Client: What is the target, and where on it does the binder sit?

Consultant: It is a polymerase nucleotidyl transferase domain-containing protein from Bacteria candidate phyla, possibly one domain of a longer chain. The site combines greasy strand residues (I27, I28, V29, A47, V49, I78, F80) with charged neighbours (R11, K14, R35, D45, R57, D83) and a tail at L88 to H90. Structures and binding outcomes alike are model outputs here, and none has been measured.

Client: These are the sequences I have.
Target: MRQKEALNLARQYKRLLQEAHIPVMTIIVFGSAARDKMHEQSDIDVAVVGTSFKGDRMQEMHDIRKLRRSLGYKLQPIWFYPDTILHLKHN
Starting design, an 87-residue minibinder: SDADRLKLLAFRGGKVILKITRVKDPKGYIEELRSIYEEIDYIFKSQPFEPELASAIRDALKVMKLIVENPNDMYVRDKQGEHWVNN

The predicted pose of the binder on its target:
């Protein structure tokens, strides 16, 4: 039941990403042994391995945040961009 | 530098994650990812880094931790379809 709901939300998220033309390399949904369904809302452990699609990390993050709001607070994916991390500024 | 090391480890970790999602027996790659995670975590905790790099590394650590702590509870959805890892 919890797993079915998480998978359905992840499928909705993938559709929204496709409609917005935001490319992803993979989406991973995790089972959570610590998840408690005592309230109607719960966080879902989802990771997205993404790739650059505009060449501007700030604009890409802005677009992704706007899209996430359309799903409310039930789905809070964590995005990881291995192909762009080498180019980040450092000291 | 430590910043350059973090970037290279996170990049390598991303490659390993993709292999974990695609191979029939990911156990060796999950152990490789755990080693990468532990080294990133060690370096990241040793000093402050620029905010953009710190944010990116923090997200990388969260993803790697989820994978290495849930090796039999991962469901992958990509353009090839969907499947459980380790099935």
């Amino acid at each position: 039941m919890r797993q079915k709901e998480a998978l359905n939300l992840a499928r909705q998220y993938k559709r929204l990403l496709q409609e917005a033309h935001i490319p992803v390399m993979t989406i991973i949904v995790f089972g959570s042994a610590a998840r408690d369904k005592m309230h109607e809302q719960s966080d879902i452990d989802v990771a997205v391995v993404g790739t650059s699609f505009k060449g501007d990390r700030m604009q890409e993050m802005h677009d992704i945040r706007k899209l996430r709001r359309s799903l409310g607070y039930k789905l809070q994916p964590i995005w990881f961009y291995p192909d762009t991390i080498l180019h980040l500024k450092h000291n | 530098s430590d910043a350059d090391r973090l970037k290279l480890l996170a990049f390598r970790g991303g490659k390993v994650i993709l292999k974990i999602t695609r191979v029939k027996d990911p156990k060796g790659y999950i152990e490789e990812l755990r080693s990468i995670y532990e080294e990133i975590d060690y370096i990241f905790k040793s000093q402050p880094f620029e905010p953009e790099l710190a944010s990116a590394i923090r997200d990388a650590l969260k993803v790697m931790k989820l994978i290495v702590e849930n090796p039999n509870d991962m469901y992958v959805r990509d353009k090839q379809g969907e499947h459980w890892v380790n099935n």
What is the net effect on predicted binding when the starting design is altered to give the F11L/R22Y/V63I/Y75N mutant?

Consultant: A net loss, by prediction, so the starting design remains the best design so far. On helix 1, F11 packs against the target's D83 and L86, while L11 touches only P82. On strand 1, N75 keeps the backbone pairing with the target's V29 but loses Y75's packing on L7. In helix 3, I63 keeps V63's contacts, and position 22 matters little to the interface. The smaller side chains at 11 and 75 may cover less of the target, though the pose also shifts and the mutations aren't separated.

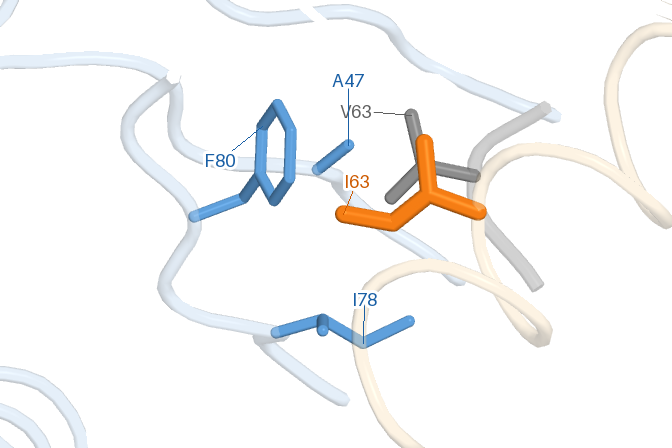
Close-up of V63I beside the target's A47, I78 and F80, with the old side chain in gray, the new one in orange and the target in blue. These views use one predicted model apiece and draw its polar contacts as dashes; the text counts only contacts that most of the models share.

Client: Is K7F/L8M/L18H harmful or helpful?

Consultant: Harmful, according to the predictions; the starting design stays in front. All three positions are on helix 1. K7 packs along the target's I85, L86, L88 and H90 and hydrogen-bonds to H90 and to the backbone of L88; F7 keeps only L86. H18 loses L18's packing on the target's M25, and M8 has no lasting contact. A likely factor is that phenylalanine cannot replace lysine's hydrogen bonds.

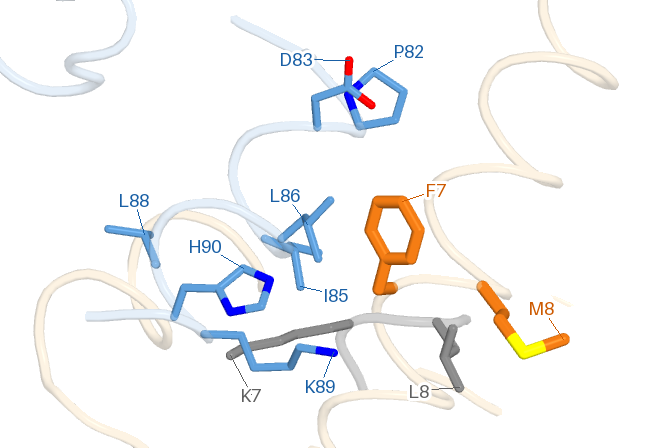
Close-up of K7F and L8M near the target's I85, L86, L88 and H90.

Client: Is the G28D/D73N/W84E mutant predicted to bind the target more strongly?

Consultant: No, it appears comparable, and the best design so far is unchanged. In the loop before strand 1, D73 pairs backbone to backbone with the target's G31. N73 instead uses its side chain to hydrogen-bond to G31's backbone, and it packs on I28 and F30. On strand 2, E84 gives up W84's contact with the target's Q3. Position 28, on helix 2, touches nothing either way. The new contacts of N73 perhaps offset what is lost elsewhere, including K7's hydrogen bond to the backbone of L88.

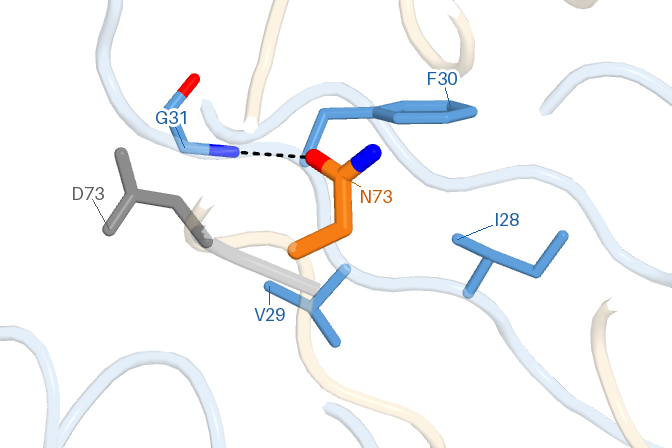
Close-up of D73N near the target's I28, F30 and G31.

Client: I17A/E50K/Y75Q would impair recognition of the target. True?

Consultant: True, recognition is predicted to be impaired, and by a large margin; the starting design is kept. A17, on helix 1, no longer reaches the target's F80. Q75 loses both the packing on L7 and the backbone pairing with V29. In a loop, K50 keeps E50's contacts with the target's H90 and N91 and adds a hydrogen bond to N91's backbone. The pose shifts, and one plausible reason is the loss of nonpolar surface at 17 and 75, which the gain at 50 doesn't make up.

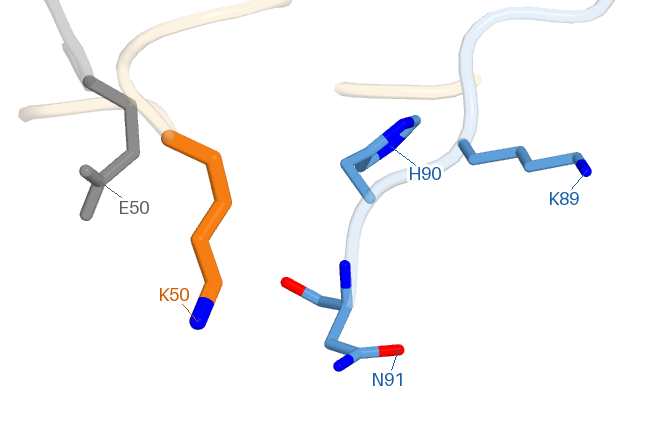
Close-up of E50K near the target's K89, H90 and N91.

Client: Does A60V/L66I/D73N weaken or strengthen the predicted grip of this binder on the target?

Consultant: It weakens it, in the model's ranking, so the starting design still leads. In helix 3, V60 keeps A60's packing on the target's F80, while I66 holds F30 but drops L66's contact with D45. N73 packs on I28 and F30 without the pairing to G31. The pose moves, and K7 loses its hydrogen bonds to H90 and the backbone of L88. Those lost polar contacts may account for the drop, but no single mutation can be blamed.

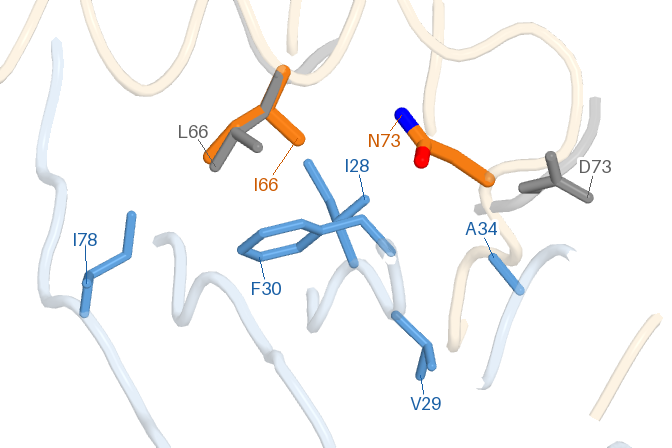
Close-up of D73N and L66I near the target's I28, F30 and I78, with the old binder laid onto the new pose.

Client: What is the net effect on predicted binding of A3V/E50L/L66V/R77N?

Consultant: No net effect is predicted, and the starting design is retained. V3 on helix 1 and L50 both still pack on the target's H90, though L50 loses N91. V66 keeps F30 but not D45. On strand 1, R77 sits close to two target residues of like charge, R11 and K14. N77 removes that clash, hydrogen-bonds to K14 and keeps the backbone pairing with I27. Any relief from repulsion is probably balanced by losses elsewhere, such as A10's packing on F80.

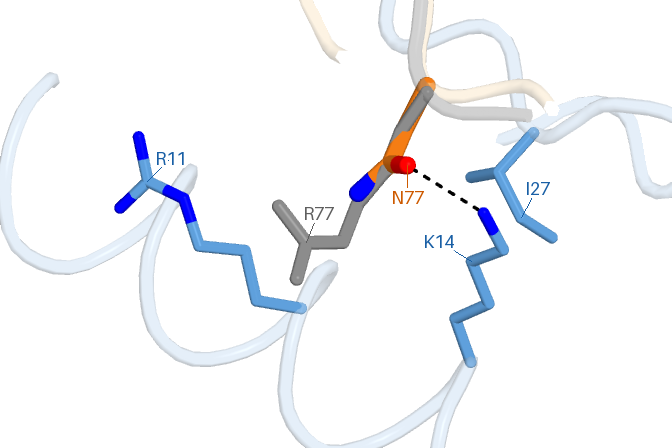
Close-up of R77N near the target's R11, K14 and I27.

Client: Is K7M/T21W/R77Y harmful or helpful?

Consultant: Harmful, apparently, and severely so in the predictions; the starting design stands. The model doesn't settle on a believable bound arrangement, so there are no new contacts to compare. In the starting design, K7 holds L88 and H90 of the target, T21 on helix 1 packs on I28, and R77 pairs with I27. Two much bulkier aromatic side chains, at 21 and 77, may simply not fit, but that is a guess.

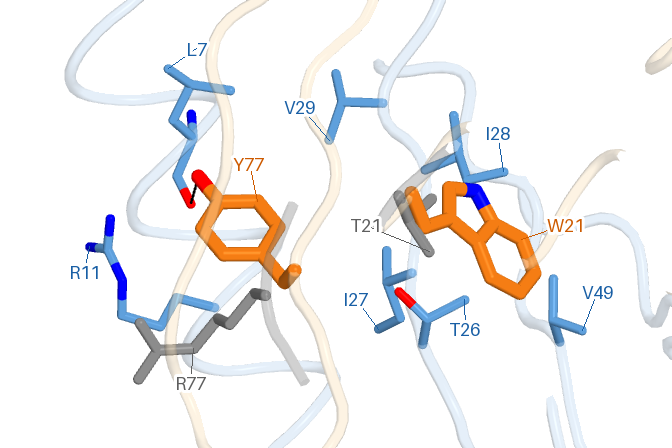
Close-up of R77Y and T21W near the target's R11, I27, I28 and V49.

Client: Is the D4S/L18P/I67Q mutant predicted to bind more strongly?

Consultant: No, it appears to bind far more weakly, and the starting design remains the best so far. Again no trustworthy arrangement emerges. Before the change, D4 on helix 1 hydrogen-bonds to the target's H90, L18 packs on M25, and I67 in helix 3 packs on I28 and F30. Proline tends to break helices, so L18P is a reasonable suspect, though it isn't tested alone.

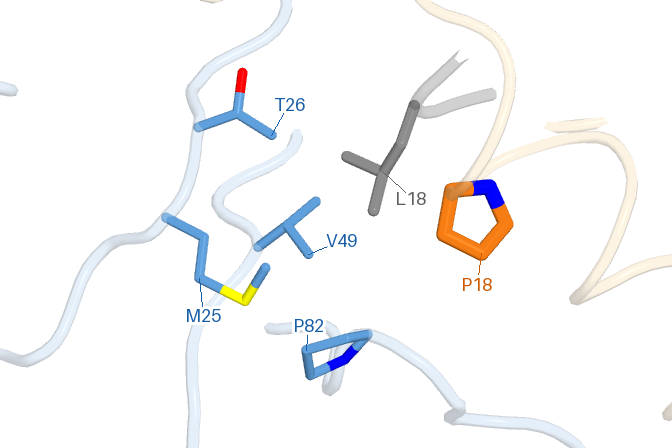
Close-up of L18P near the target's M25, T26, V49 and P82.

Client: F11Y/I67V/R77M would impair recognition of the target. True?

Consultant: Not true; recognition is predicted to improve, and this mutant becomes the best design so far. Y11 keeps the target's D83 and L86 and adds P82. V67 keeps F30 but gives up I28. M77 replaces a charged side chain beside R11 and K14 with one that packs on L7, A10 and R11, and it keeps the pairing with I27. Shedding the like charge probably helps, but N77 does that too without a gain, so methionine's nonpolar packing may also count.

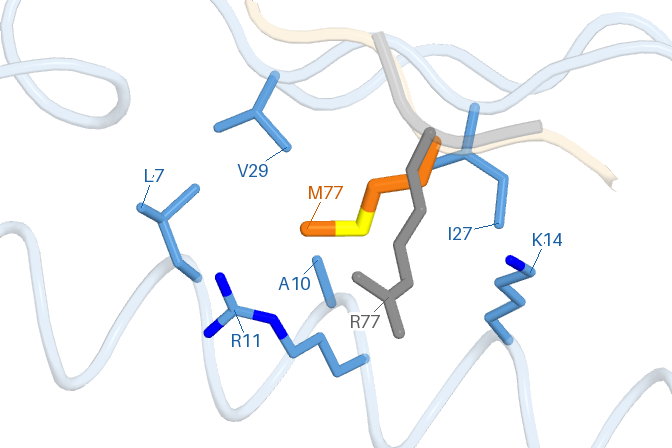
Close-up of R77M near the target's L7, A10, R11 and I27.

Client: Starting from that one, does V67I/D73E/M77L weaken or strengthen the predicted grip?

Consultant: Neither; the grip is essentially unchanged in the predictions, and the F11Y/I67V/R77M design is kept. I67 regains the target's I28. E73 keeps the pairing with G31 but loses the salt bridge that D73 now makes with R35. L77 still packs on A10 and R11, adds K14 and I27, and gives up L7. Leucine and methionine are both sizeable and nonpolar, which could be why little changes at 77.

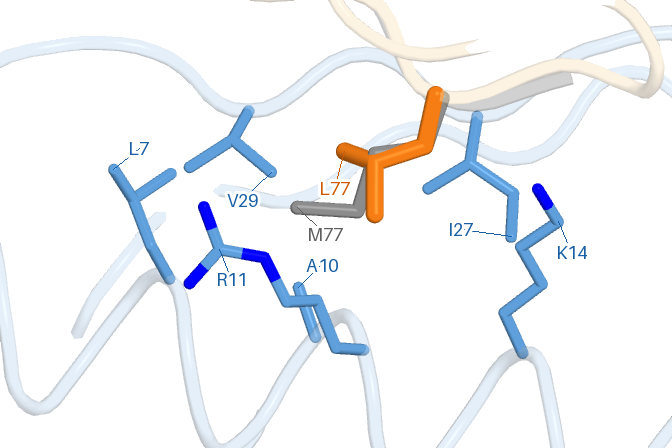
Close-up of M77L near the target's L7, A10, R11, K14 and I27.

Client: What is the net effect on predicted binding of Y42K/D59N/L66A/D73N?

Consultant: A net gain, as modelled, so this mutant becomes the best design so far. In helix 3, N59 swaps D59's salt bridge with the target's R57 for packing on I78, and A66 keeps F30 while losing D45. N73 gives up G31 and the salt bridge with R35 but packs on A34 and R35. Position 42, on helix 2, has no lasting contact. Nearby, the unchanged K62 gains a salt bridge with D45; perhaps the smaller A66 leaves it room, though the mutations came together.

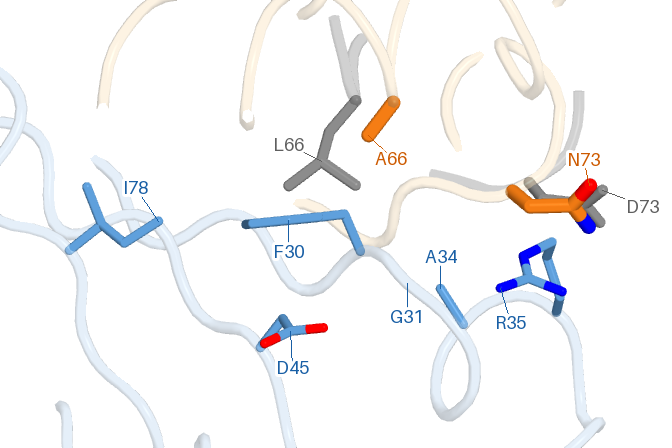
Close-up of D73N and L66A near the target's F30, A34, R35 and D45.

Client: Is L18Y/M74R/M77D/W84I harmful or helpful to it?

Consultant: Harmful, by a wide margin in the predictions, so the best design so far is unchanged. Y18 trades the target's V49 for M25. R74, in the loop, swaps I28 for L7, a hydrogen bond to Q3 and a backbone pairing with V29. D77 loses A10, R11 and I27, keeping only a backbone hydrogen bond to K14, and I84 loses Q3 and A34. The pose shifts, and the lost packing at 77 and 84 likely contributes.

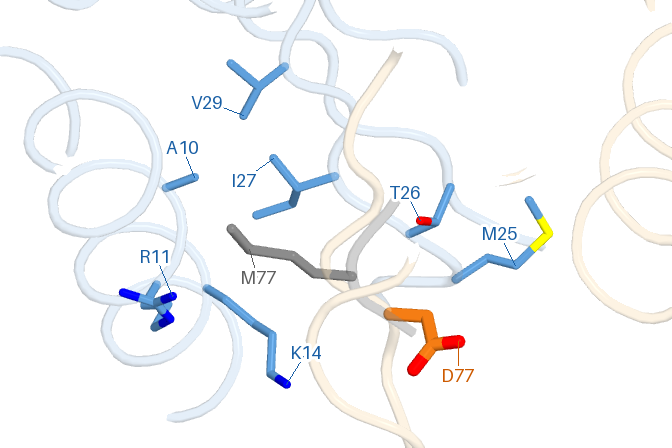
Close-up of M77D near the target's R11, K14, T26 and I27.

Client: Is the A10Q/N59L/Y75Q mutant predicted to bind more strongly?

Consultant: No, it appears to bind far more weakly, and the best design so far stays put. On helix 1, A10 packs on the target's I85, whereas Q10 only grazes R57. L59 keeps I78. Q75 keeps L7 and V29 here and adds A34. The pose shifts, and K7 loses L88 and H90. A larger, polar side chain may suit position 10 poorly.

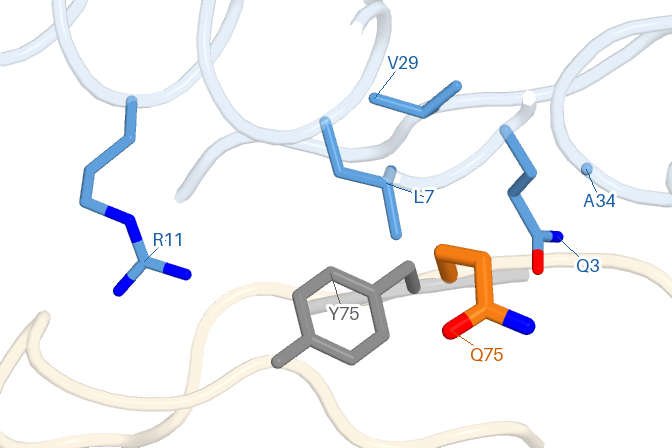
Close-up of Y75Q near the target's L7, V29 and A34.

Client: A60Y/K62I/N73L/Y75M would impair recognition of the target. True?

Consultant: True, by prediction, and the previous best is kept. Y60 gains packing on the target's F80 and I85 and a hydrogen bond to Y81's backbone. I62 still packs on F30 and I78 but loses the salt bridge with D45. L73 keeps R35 but not A34, and M75 keeps both of Y75's contacts. Losing the charge pair at 62 may outweigh the gains at 60.

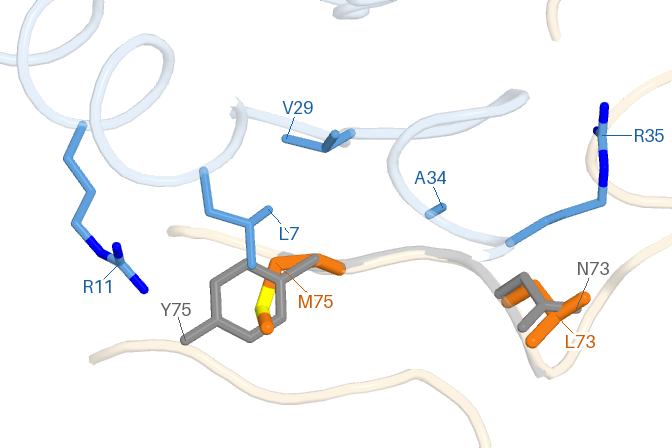
Close-up of Y75M and N73L near the target's L7, V29, A34 and R35.

Client: Does K7R/K15R/A60L weaken or strengthen the predicted grip?

Consultant: It weakens it, the model suggests, so the best design so far holds. R7 loses the hydrogen bond to L88's backbone and the packing on L88 and H90, gaining only L86. R15, on helix 1, stays marginal, and L60 adds packing on the target's F80 and I85. Y11 also loses D83 and L86. Arginine shares lysine's charge but is bulkier, so size may matter at 7.

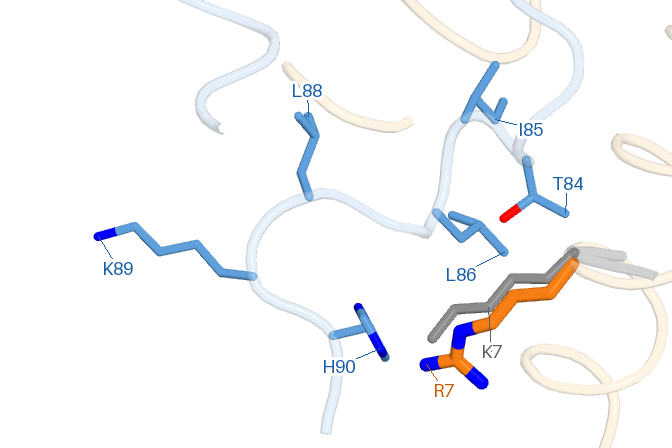
Close-up of K7R near the target's L86, L88 and H90.

Client: What is the net effect on predicted binding of Y11F/T21Y/K62H/V76I?

Consultant: A net loss is predicted, and the best design so far is retained. F11 keeps all of Y11's contacts: P82, D83 and L86 of the target. Y21 loses T21's packing on I28, while I76, on strand 1, gains I28. H62 keeps F30 and I78 but not the salt bridge with D45. That missing charge pair is one likely contributor.

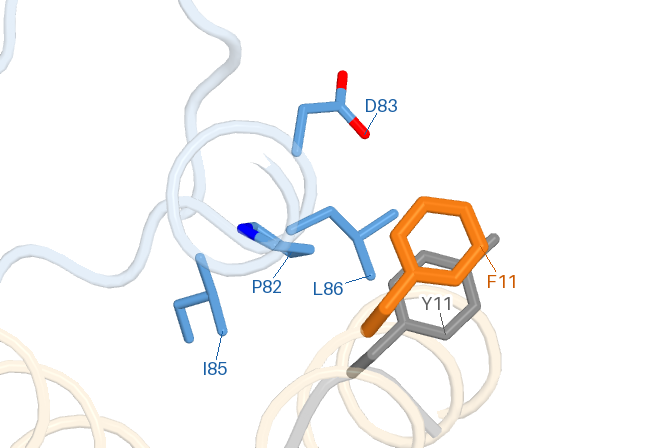
Close-up of Y11F near the target's P82, D83 and L86.

Client: Is A10K/N73A/M74W/V76I harmful or helpful?

Consultant: Harmful, and strongly so in the predictions; the best design so far is not replaced. K10 loses the target's I85 and barely nears F80 and Y81. A73 keeps R35 but drops A34, W74 still packs on I28, and I76 gains I28. K7 loses its hydrogen bond to L88's backbone and its contact with H90. A long, charged side chain probably sits badly where alanine packed on I85.

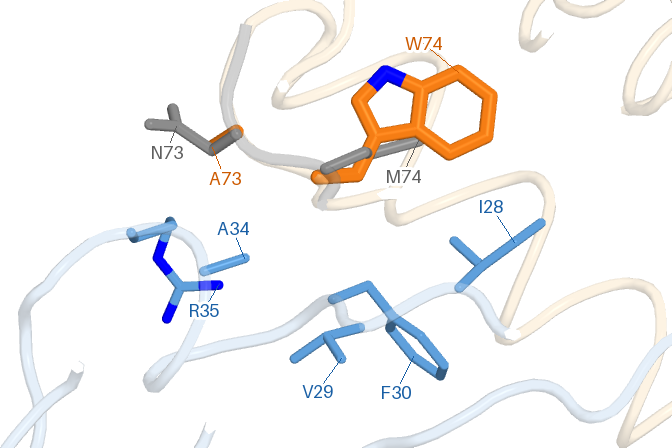
Close-up of N73A and M74W near the target's I28, A34 and R35.

Client: Which design finishes as the best overall?

Consultant: The one carrying F11Y/I67V/R77M plus Y42K/D59N/L66A/D73N. It is predicted to bind far better than the starting design, with a confidently modelled interface.
Final design: SDADRLKLLAYRGGKVILKITRVKDPKGYIEELRSIYEEIDKIFKSQPFEPELASAIRNALKVMKAVVENPNNMYVMDKQGEHWVNN

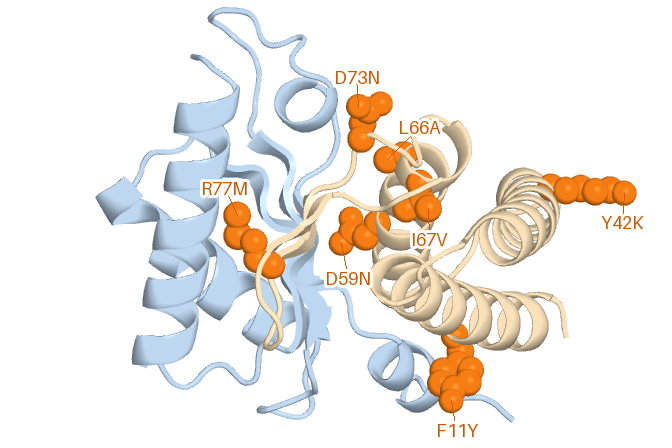
The whole final complex, with the target in pale blue, the binder in pale orange and the side chains that differ from the start as orange spheres.

Client: So what does this target want from a binder?

Consultant: The predictions favor a lysine at 7, reaching the target's L88 and H90; phenylalanine, methionine and arginine there all appear in weaker mutants. They favor a small alanine at 10 against I85, since glutamine and lysine both accompany large losses. At 11, an aromatic side chain suits P82, D83 and L86, with tyrosine in the best design; its edge over phenylalanine isn't isolated.

Position 77, beside R11 and K14, does best with a flexible or branched nonpolar side chain, methionine or leucine. Arginine brings like charge, asparagine is merely tolerated, and tyrosine and aspartate fall in much weaker mutants. Tyrosine at 75 is worth keeping over L7 and V29, as every replacement comes with a loss. Lysine at 62 can pair with D45, and both mutants that remove that charge rank lower.

Alanine at 66 and asparagine at 73 belong to the best design, but N73 has mixed results in other company, so its value depends on context. Avoid proline or histidine at 18, bulky aromatics at 21, and trimming I17, which packs on F80. These cautions come from combined mutations, so each is a lead rather than a proven rule.